Client: A methionine beside a pair of aspartates marks the site on my target, a Streptomyces antitoxin of the YwqK family.

The target sequence is: MKTRIEEDDCDFGDDMLVYHNGEPLTGEVVTRDAEGRMISLVHYVGGITSGPQTHWYADGSKKTEGTVMRGEAVGEWRSWHANGQLSEYTLFSQHGEYMRRQRWDKDGNLTVDKSYTA

My starting minibinder, 86 residues long, is: MSAKERLIQMAKTDPRLVLKVFKAMAKKKRMISPEELKEVLDFMKEHSNFDESDLKVLLEVIEEAKSKGLDEHAKAFEEFYEKLTQ

Structure prediction before any mutation:
């Protein structure tokens, strides 16, 4: 993977595709906040999210990570509170369907545990 | 897959991206219906975490919708913003 593109250089289409220089984007897109801090790294193929995703809080701590296959979340996804403790675990099917969701508060207490029928 | 269904899939992982798409839709006056928008926003309220940078994008969406005369949509976005910020 060689192409890393700044989000500010992308065009977001009303067709839900992301473009770079007039073409549907293939590569990695870096998103920064107003202070220039990296808050997102997202992989695209043909203008559609596909591959690993990582999102961060402004202080550099991890916010969310997981994998997307052609626009749909797949497999295990994890999110964290800004204090670094796990806030959410989600298991997705190969078609982006929820299979399980768990949530924890900032003290580490499980507050949601839901399983879904396929 | 409908536009609503595609937006919900995107919102599961990248609610900021959904907001960017909403801005583009508002610019072109090609927004989904207000009823469908409320469904997507309700989903995002329940399933997505928003930080300060995401809220700034939402404010941009609100301004774009207002500038294009999409009053019912702008109201839905404003109500969503209020729910997120209490």
């Amino acid at each position: 993977m060689k192409t890393r593109i700044e989000e500010d250089d992308c065009d977001f289409g009303d067709d839900m595709l992301v473009y770079h220089n007039g073409e549907p984007l293939t590569g990695e897109v870096v998103t920064r906040d107003a202070e220039g801090r990296m808050i997102s790294l997202v992989h695209y193929v043909g203008g559609i999210t596909s591959g690993p995703q990582t999102h961060w809080y402004a202080d550099g701590s991890k916010k969310t990570e997981g994998t997307v296959m052609r626009g749909e979340a797949v497999g295990e996804w994890r999110s964290w509170h800004a204090n670094g403790q796990l806030s959410e675990y989600t298991l997705f099917s190969q078609h982006g369907e929820y299979m399980r969701r768990q949530r924890w508060d900032k003290d580490g207490n499980l507050t949601v545990d839901k399983s879904y029928t396929a | 897959m409908s536009a609503k269904e595609r937006l919900i899939q995107m919102a599961k992982t990248d609610p900021r991206l959904v907001l960017k798409v909403f801005k583009a839709m508002a610019k072109k006056k090609r927004m989904i219906s207000p009823e469908e928008l409320k469904e997507v926003l309700d989903f995002m309220k329940e399933h997505s975490n928003f930080d300060e940078s995401d809220l700034k994008v939402l404010l941009e969406v609100i301004e774009e919708a207002k500038s294009k005369g999409l009053d019912e949509h702008a109201k839905a976005f404003e109500e969503f913003y209020e729910k997120l910020t209490q």

Consultant: Each step mutates the incumbent, meaning the best binder so far. Every gain, loss or tie I describe is a computed estimate rather than a measurement, and so is every structure.

Client: How would binding shift if the binder took on R16A+F50L?

Consultant: It is predicted to stay about level. Alanine in helix 2 gives up R16's salt bridge to target E7 and its contact with T31, which suggests these are dispensable here. Loop position 50 has no lasting target contact with either side chain. The starting design remains the incumbent.

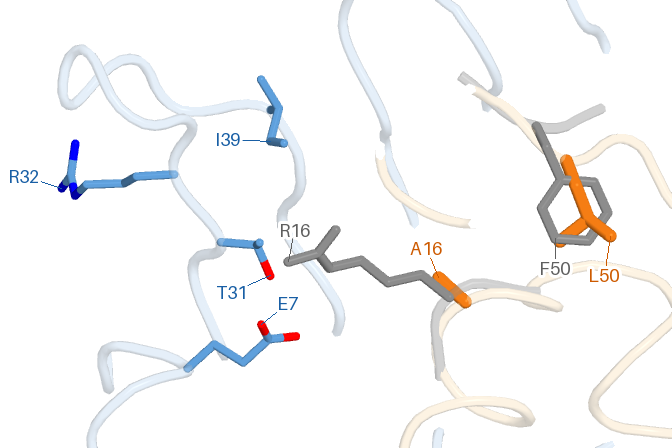
R16A+F50L near target E7 and T31, with old side chains gray, new ones orange and target residues blue. Only one of the repeated predictions is pictured each time, with dashes for its possible hydrogen bonds; the discussion ignores those that don't recur across predictions.

Client: Any binding penalty from L17Y+M25Y?

Consultant: Yes, a predicted penalty. In helix 2, Y17 still rests on target F12, while Y25 keeps target M16 and trades D14 for F12 and a hydrogen bond to G13's backbone. Binder K20 loses F12 and R16 loses its salt bridge, so the added rings may crowd their neighbours.

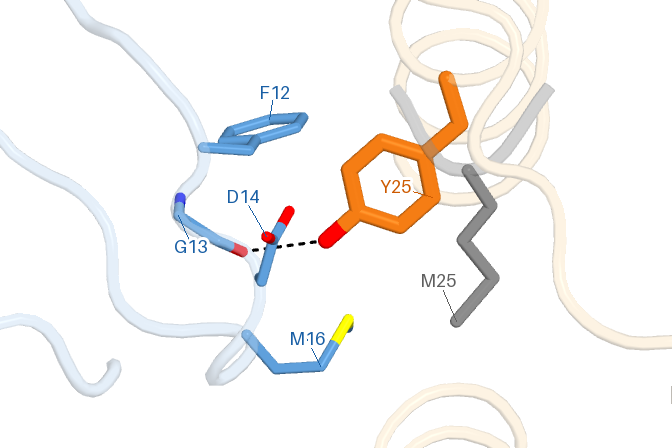
M25Y with target F12, G13, D14 and M16.

Client: Does R6Q give the target a stronger partner than the incumbent?

Consultant: No, a roughly equivalent one, as modelled. Glutamine in helix 1 still lies against target M16 but drops arginine's hydrogen bond to the D15 backbone. That bond apparently contributes little.

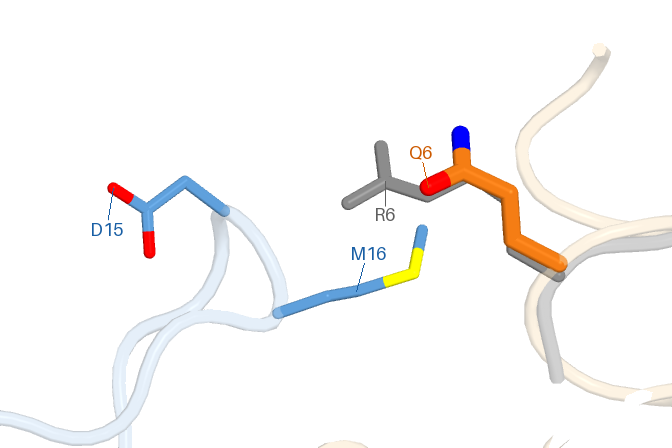
R6Q with target D15 and M16.

Client: Is binding increased, decreased or unchanged by R6E+L7Q?

Consultant: Greatly decreased, in the prediction. In helix 1, E6 loses the bond to target D15 and only grazes M16, while Q7 still meets M16. Placing an acid near the target's aspartates could hurt, as could replacing a greasy leucine with an amide beside methionine. This step cannot separate them.

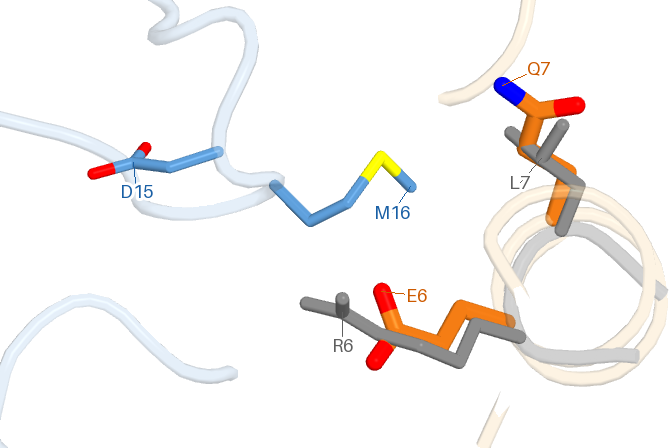
R6E+L7Q with target D15 and M16.

Client: Give me a call on R30W+F43Y: keep, cut or indifferent?

Consultant: Cut; predicted binding is far worse. Loop residue R30 pairs with target D14, whereas tryptophan finds no stable partner. In helix 3, Y43 stays against target Y98 and adds a hydrogen bond to it. Binder R16 also loses its bridge to target E7, so reduced charge pairing may contribute.

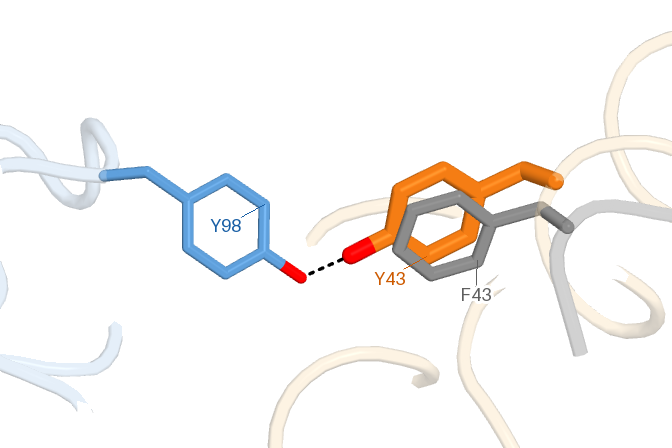
F43Y with target Y98.

Client: Would the R6E+K28Q variant lose grip on the target?

Consultant: Yes, its grip is expected to loosen. E6 keeps target M16 without the bond to D15, and Q28 in helix 2 still touches target D14. Binder H47 loses its hydrogen bond to target R101. Both mutations make the binder less positive beside an acidic loop, a plausible cost.

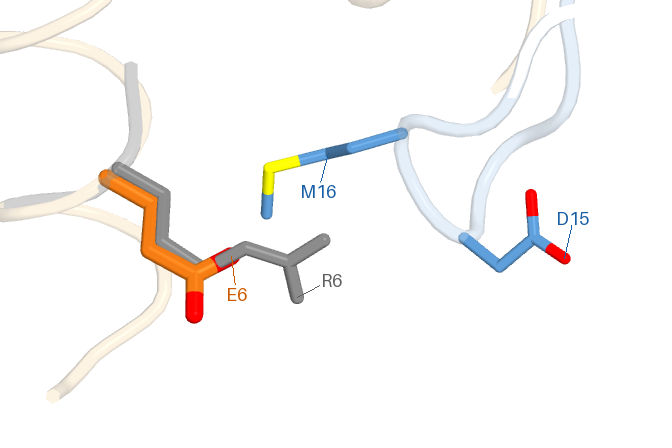
R6E with target D15 and M16.

Client: How would binding shift with A24R+R30Y?

Consultant: It is predicted to weaken. The small A24 in helix 2 fits against target G13 and D14; arginine instead bridges to target E7, which binder R16 stops doing. Y30 merely brushes target D14, where R30 forms a salt bridge. The binder shifts position, perhaps to accommodate the longer residue 24.

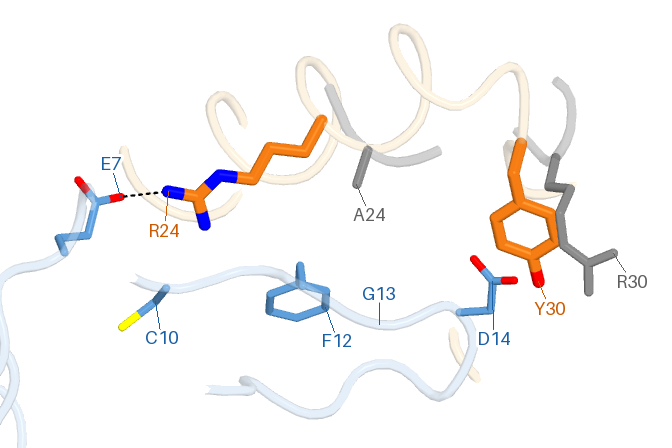
A24R+R30Y with target E7, F12, G13 and D14.

Client: Any penalty from K28R?

Consultant: None predicted, and no bonus either. Both side chains reach from helix 2 to target D14 and carry the same charge, which probably makes them interchangeable.

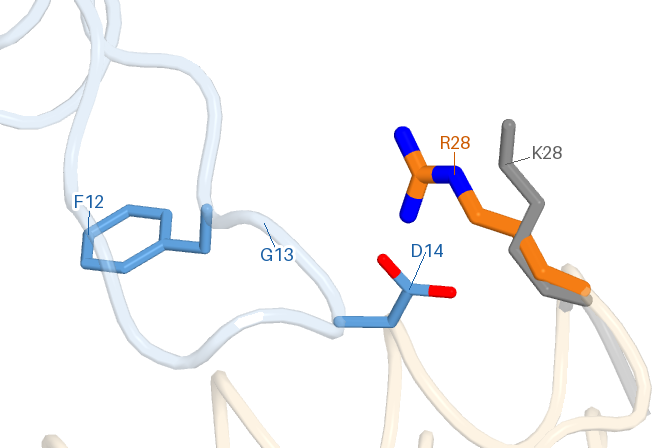
K28R with target F12, G13 and D14.

Client: Does K20V make a stronger partner than the incumbent?

Consultant: No, a weaker one, as computed. Lysine in helix 2 does double duty: its chain lies on target F12 and its charged tip pairs with E7. Valine preserves only the F12 contact. The missing bridge is a likely cause, though binder A24 also moves off target G13 and D14.

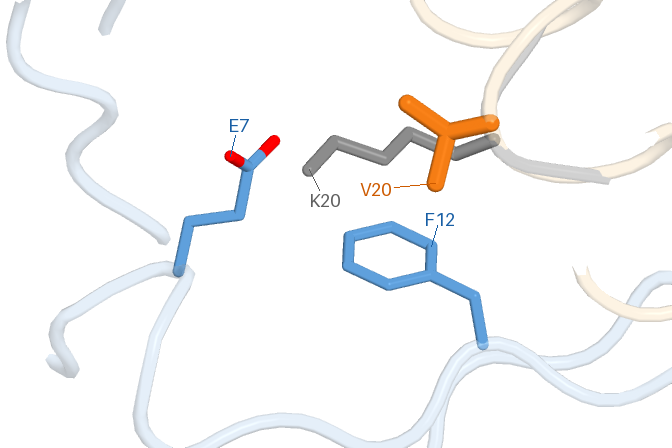
K20V with target E7 and F12.

Client: Classify the effect of R6N+R16H on binding.

Consultant: A predicted decrease. N6 retains target M16 but not the D15 bond. H16 replaces the salt bridge to target E7 with a hydrogen bond and leaves T31. Similar losses are tolerated in earlier steps, so the contacts don't readily explain this result.

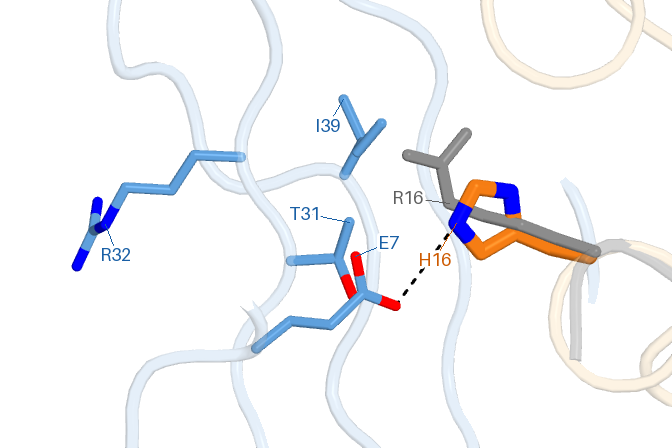
R16H with target E7, T31, R32 and I39.

Client: Keep, cut or indifferent on R30Q+N49L?

Consultant: Indifferent; modelled binding is about flat. Q30 stays against target D14 without the salt bridge, and loop position 49 only skims the target before and after. Losing that bridge alone therefore seems insufficient to explain the steps with aromatics at 30; their bulk or their companion mutations may matter.

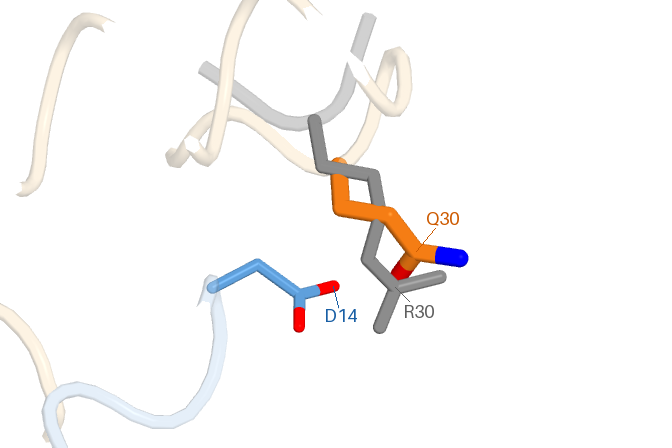
R30Q with target D14.

Client: Would the A3M variant lose grip?

Consultant: No, its predicted grip stays about the same. Methionine in helix 1 settles against target M16, which alanine hardly reaches, but binder M25 loses its own contact with M16. One may simply offset the other.

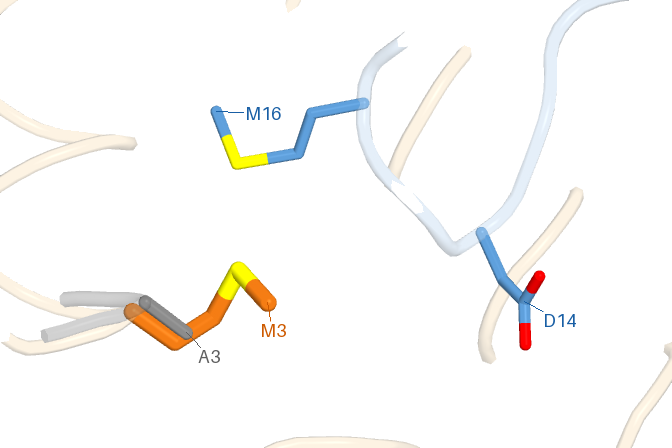
A3M with target D14 and M16.

Client: How would binding respond to R16K+F50M?

Consultant: It is expected to hold about steady. Despite its charge, K16 keeps neither of arginine's contacts with target E7 and T31, and loop position 50 still makes no lasting contact. Again R16 looks optional. The starting design is still the incumbent.

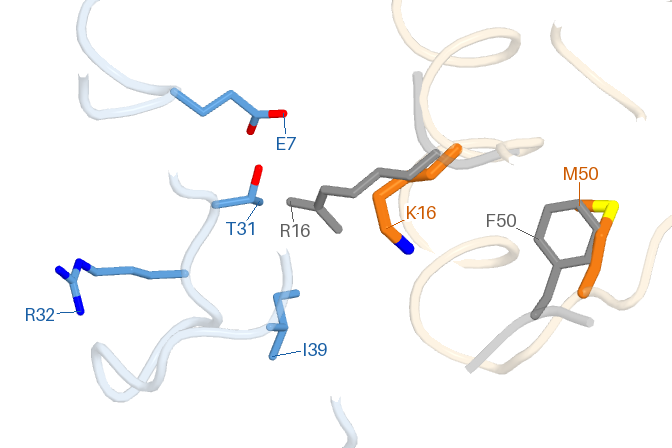
R16K+F50M with target E7, T31, R32 and I39.

Client: Any binding penalty from T13S?

Consultant: None; it's a predicted bonus. Threonine in helix 1 touches target A73 and W77, while serine, a methyl group smaller, touches only W77. It may sit more comfortably by the large ring, though no new contact explains the gain. T13S joins the incumbent.

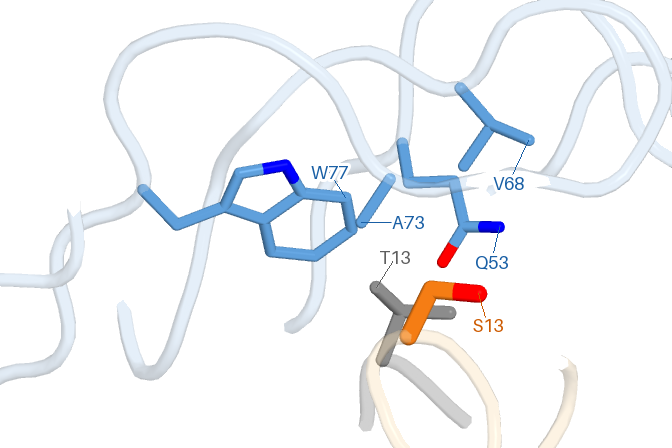
T13S with target Q53, V68, A73 and W77.

Client: Does K20R+V21H give the target a stronger partner than that incumbent?

Consultant: Yes, a stronger one, as modelled. In helix 2, R20 preserves the bridge to target E7 and the contact with F12. Where V21 meets only target M16, histidine also reaches target F12 and L17 and hydrogen-bonds to G13's backbone. A compact polar ring plausibly suits this mix of greasy side chains and accessible backbone, but neither mutation is tested alone. Both carry forward.

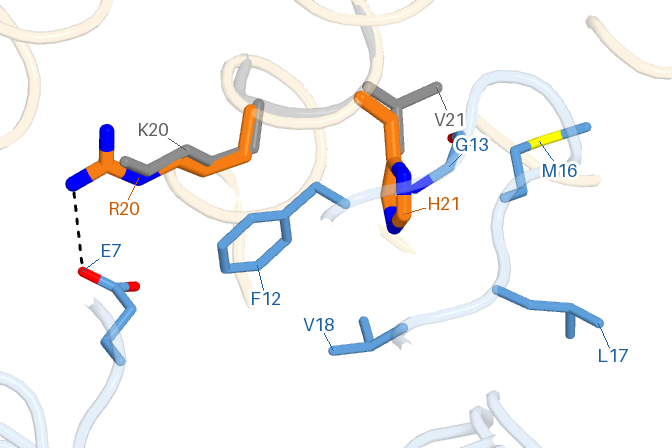
K20R+V21H with target E7, F12, G13, M16 and L17.

Client: Is binding increased, decreased or unchanged by D14F+D71T in the binder?

Consultant: Increased, by prediction. The binder's loop residue D14 hydrogen-bonds to target Q53; phenylalanine instead spreads across target V42, Q53 and H55, probably burying more nonpolar surface. Position 71, in helix 5, has no regular target contact either way. That points toward F14 without isolating it, and both mutations join the incumbent.

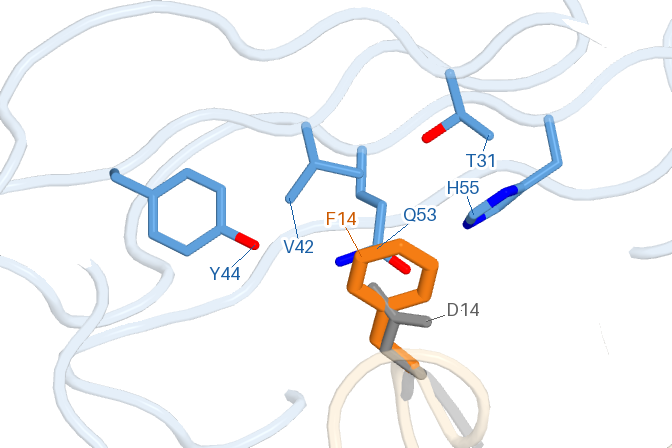
Binder D14F with target V42, Y44, Q53 and H55.

Client: What is your call on L7R+F43V?

Consultant: Cut; computed binding worsens. R7 keeps target M16 and adds a hydrogen bond to target D14's backbone, but V43 no longer reaches target Y98. The binder repositions, and its K12 parts from target F92, G96 and Y98. Gains at the acidic loop seem not to repay losses at the aromatic patch.

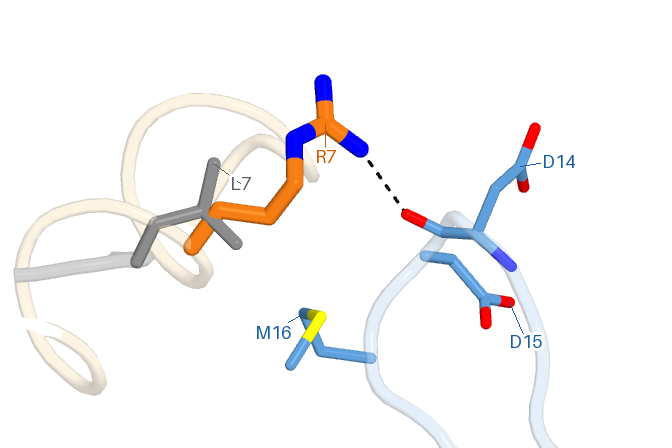
L7R with target D14, D15 and M16.

Client: Would the L7Y+F14Y variant lose grip?

Consultant: Yes, it is predicted to loosen. Y7 still lies on target M16. Y14 keeps target V42 and H55, leaves Q53 and hydrogen-bonds to E7 and T31. Binder R16 loses its E7 bridge and ends up near the like-charged target K63. The new hydroxyl may disturb that arrangement, or the bulk at 7 may be responsible.

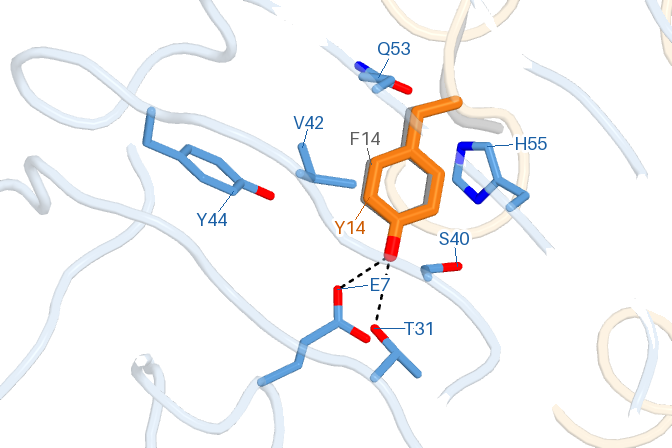
F14Y with target E7, T31, V42, Q53 and H55.

Client: Which design comes out best overall?

Consultant: The one carrying T13S+D14F+K20R+V21H+D71T. It is predicted to bind far better than the start, with a confidently modelled interface.

Its sequence is: MSAKERLIQMAKSFPRLVLRHFKAMAKKKRMISPEELKEVLDFMKEHSNFDESDLKVLLEVIEEAKSKGLTEHAKAFEEFYEKLTQ

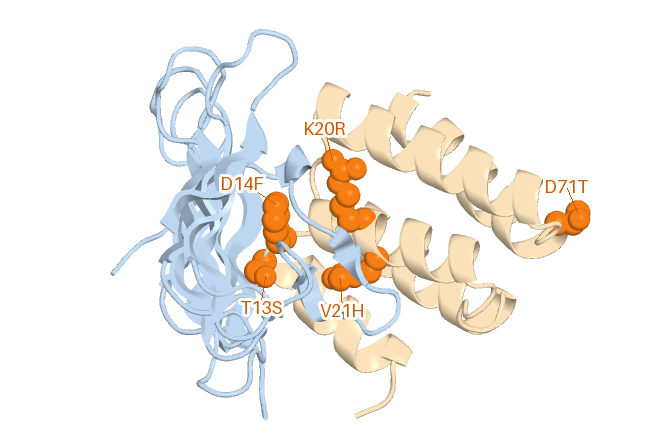
The final complex, with the target pale blue, the binder pale orange and side chains that differ from the start as orange spheres.

Client: So what does this target want from a binder?

Consultant: The predictions favor surrounding target M16 with nonpolar side chains at binder 7, 10 and 25. They favor histidine at 21, against target F12 and M16, together with a long positive residue at 20 that spans F12 and E7. Small serine suits position 13 beside target W77, and phenylalanine appears to suit 14, over target V42 and H55. The best design also retains K12 and F43 against target Y98, and a small A24 with positive K28 and R30 by target D14, although glutamine seems tolerated at 30.

They argue against valine at 20. With less certainty, because the mutations come in pairs, they also disfavor an acid at 6, replacing L7 with polar or aromatic residues, changing F43, tyrosine at 14, and extra bulk at 17, 24, 25 or 30.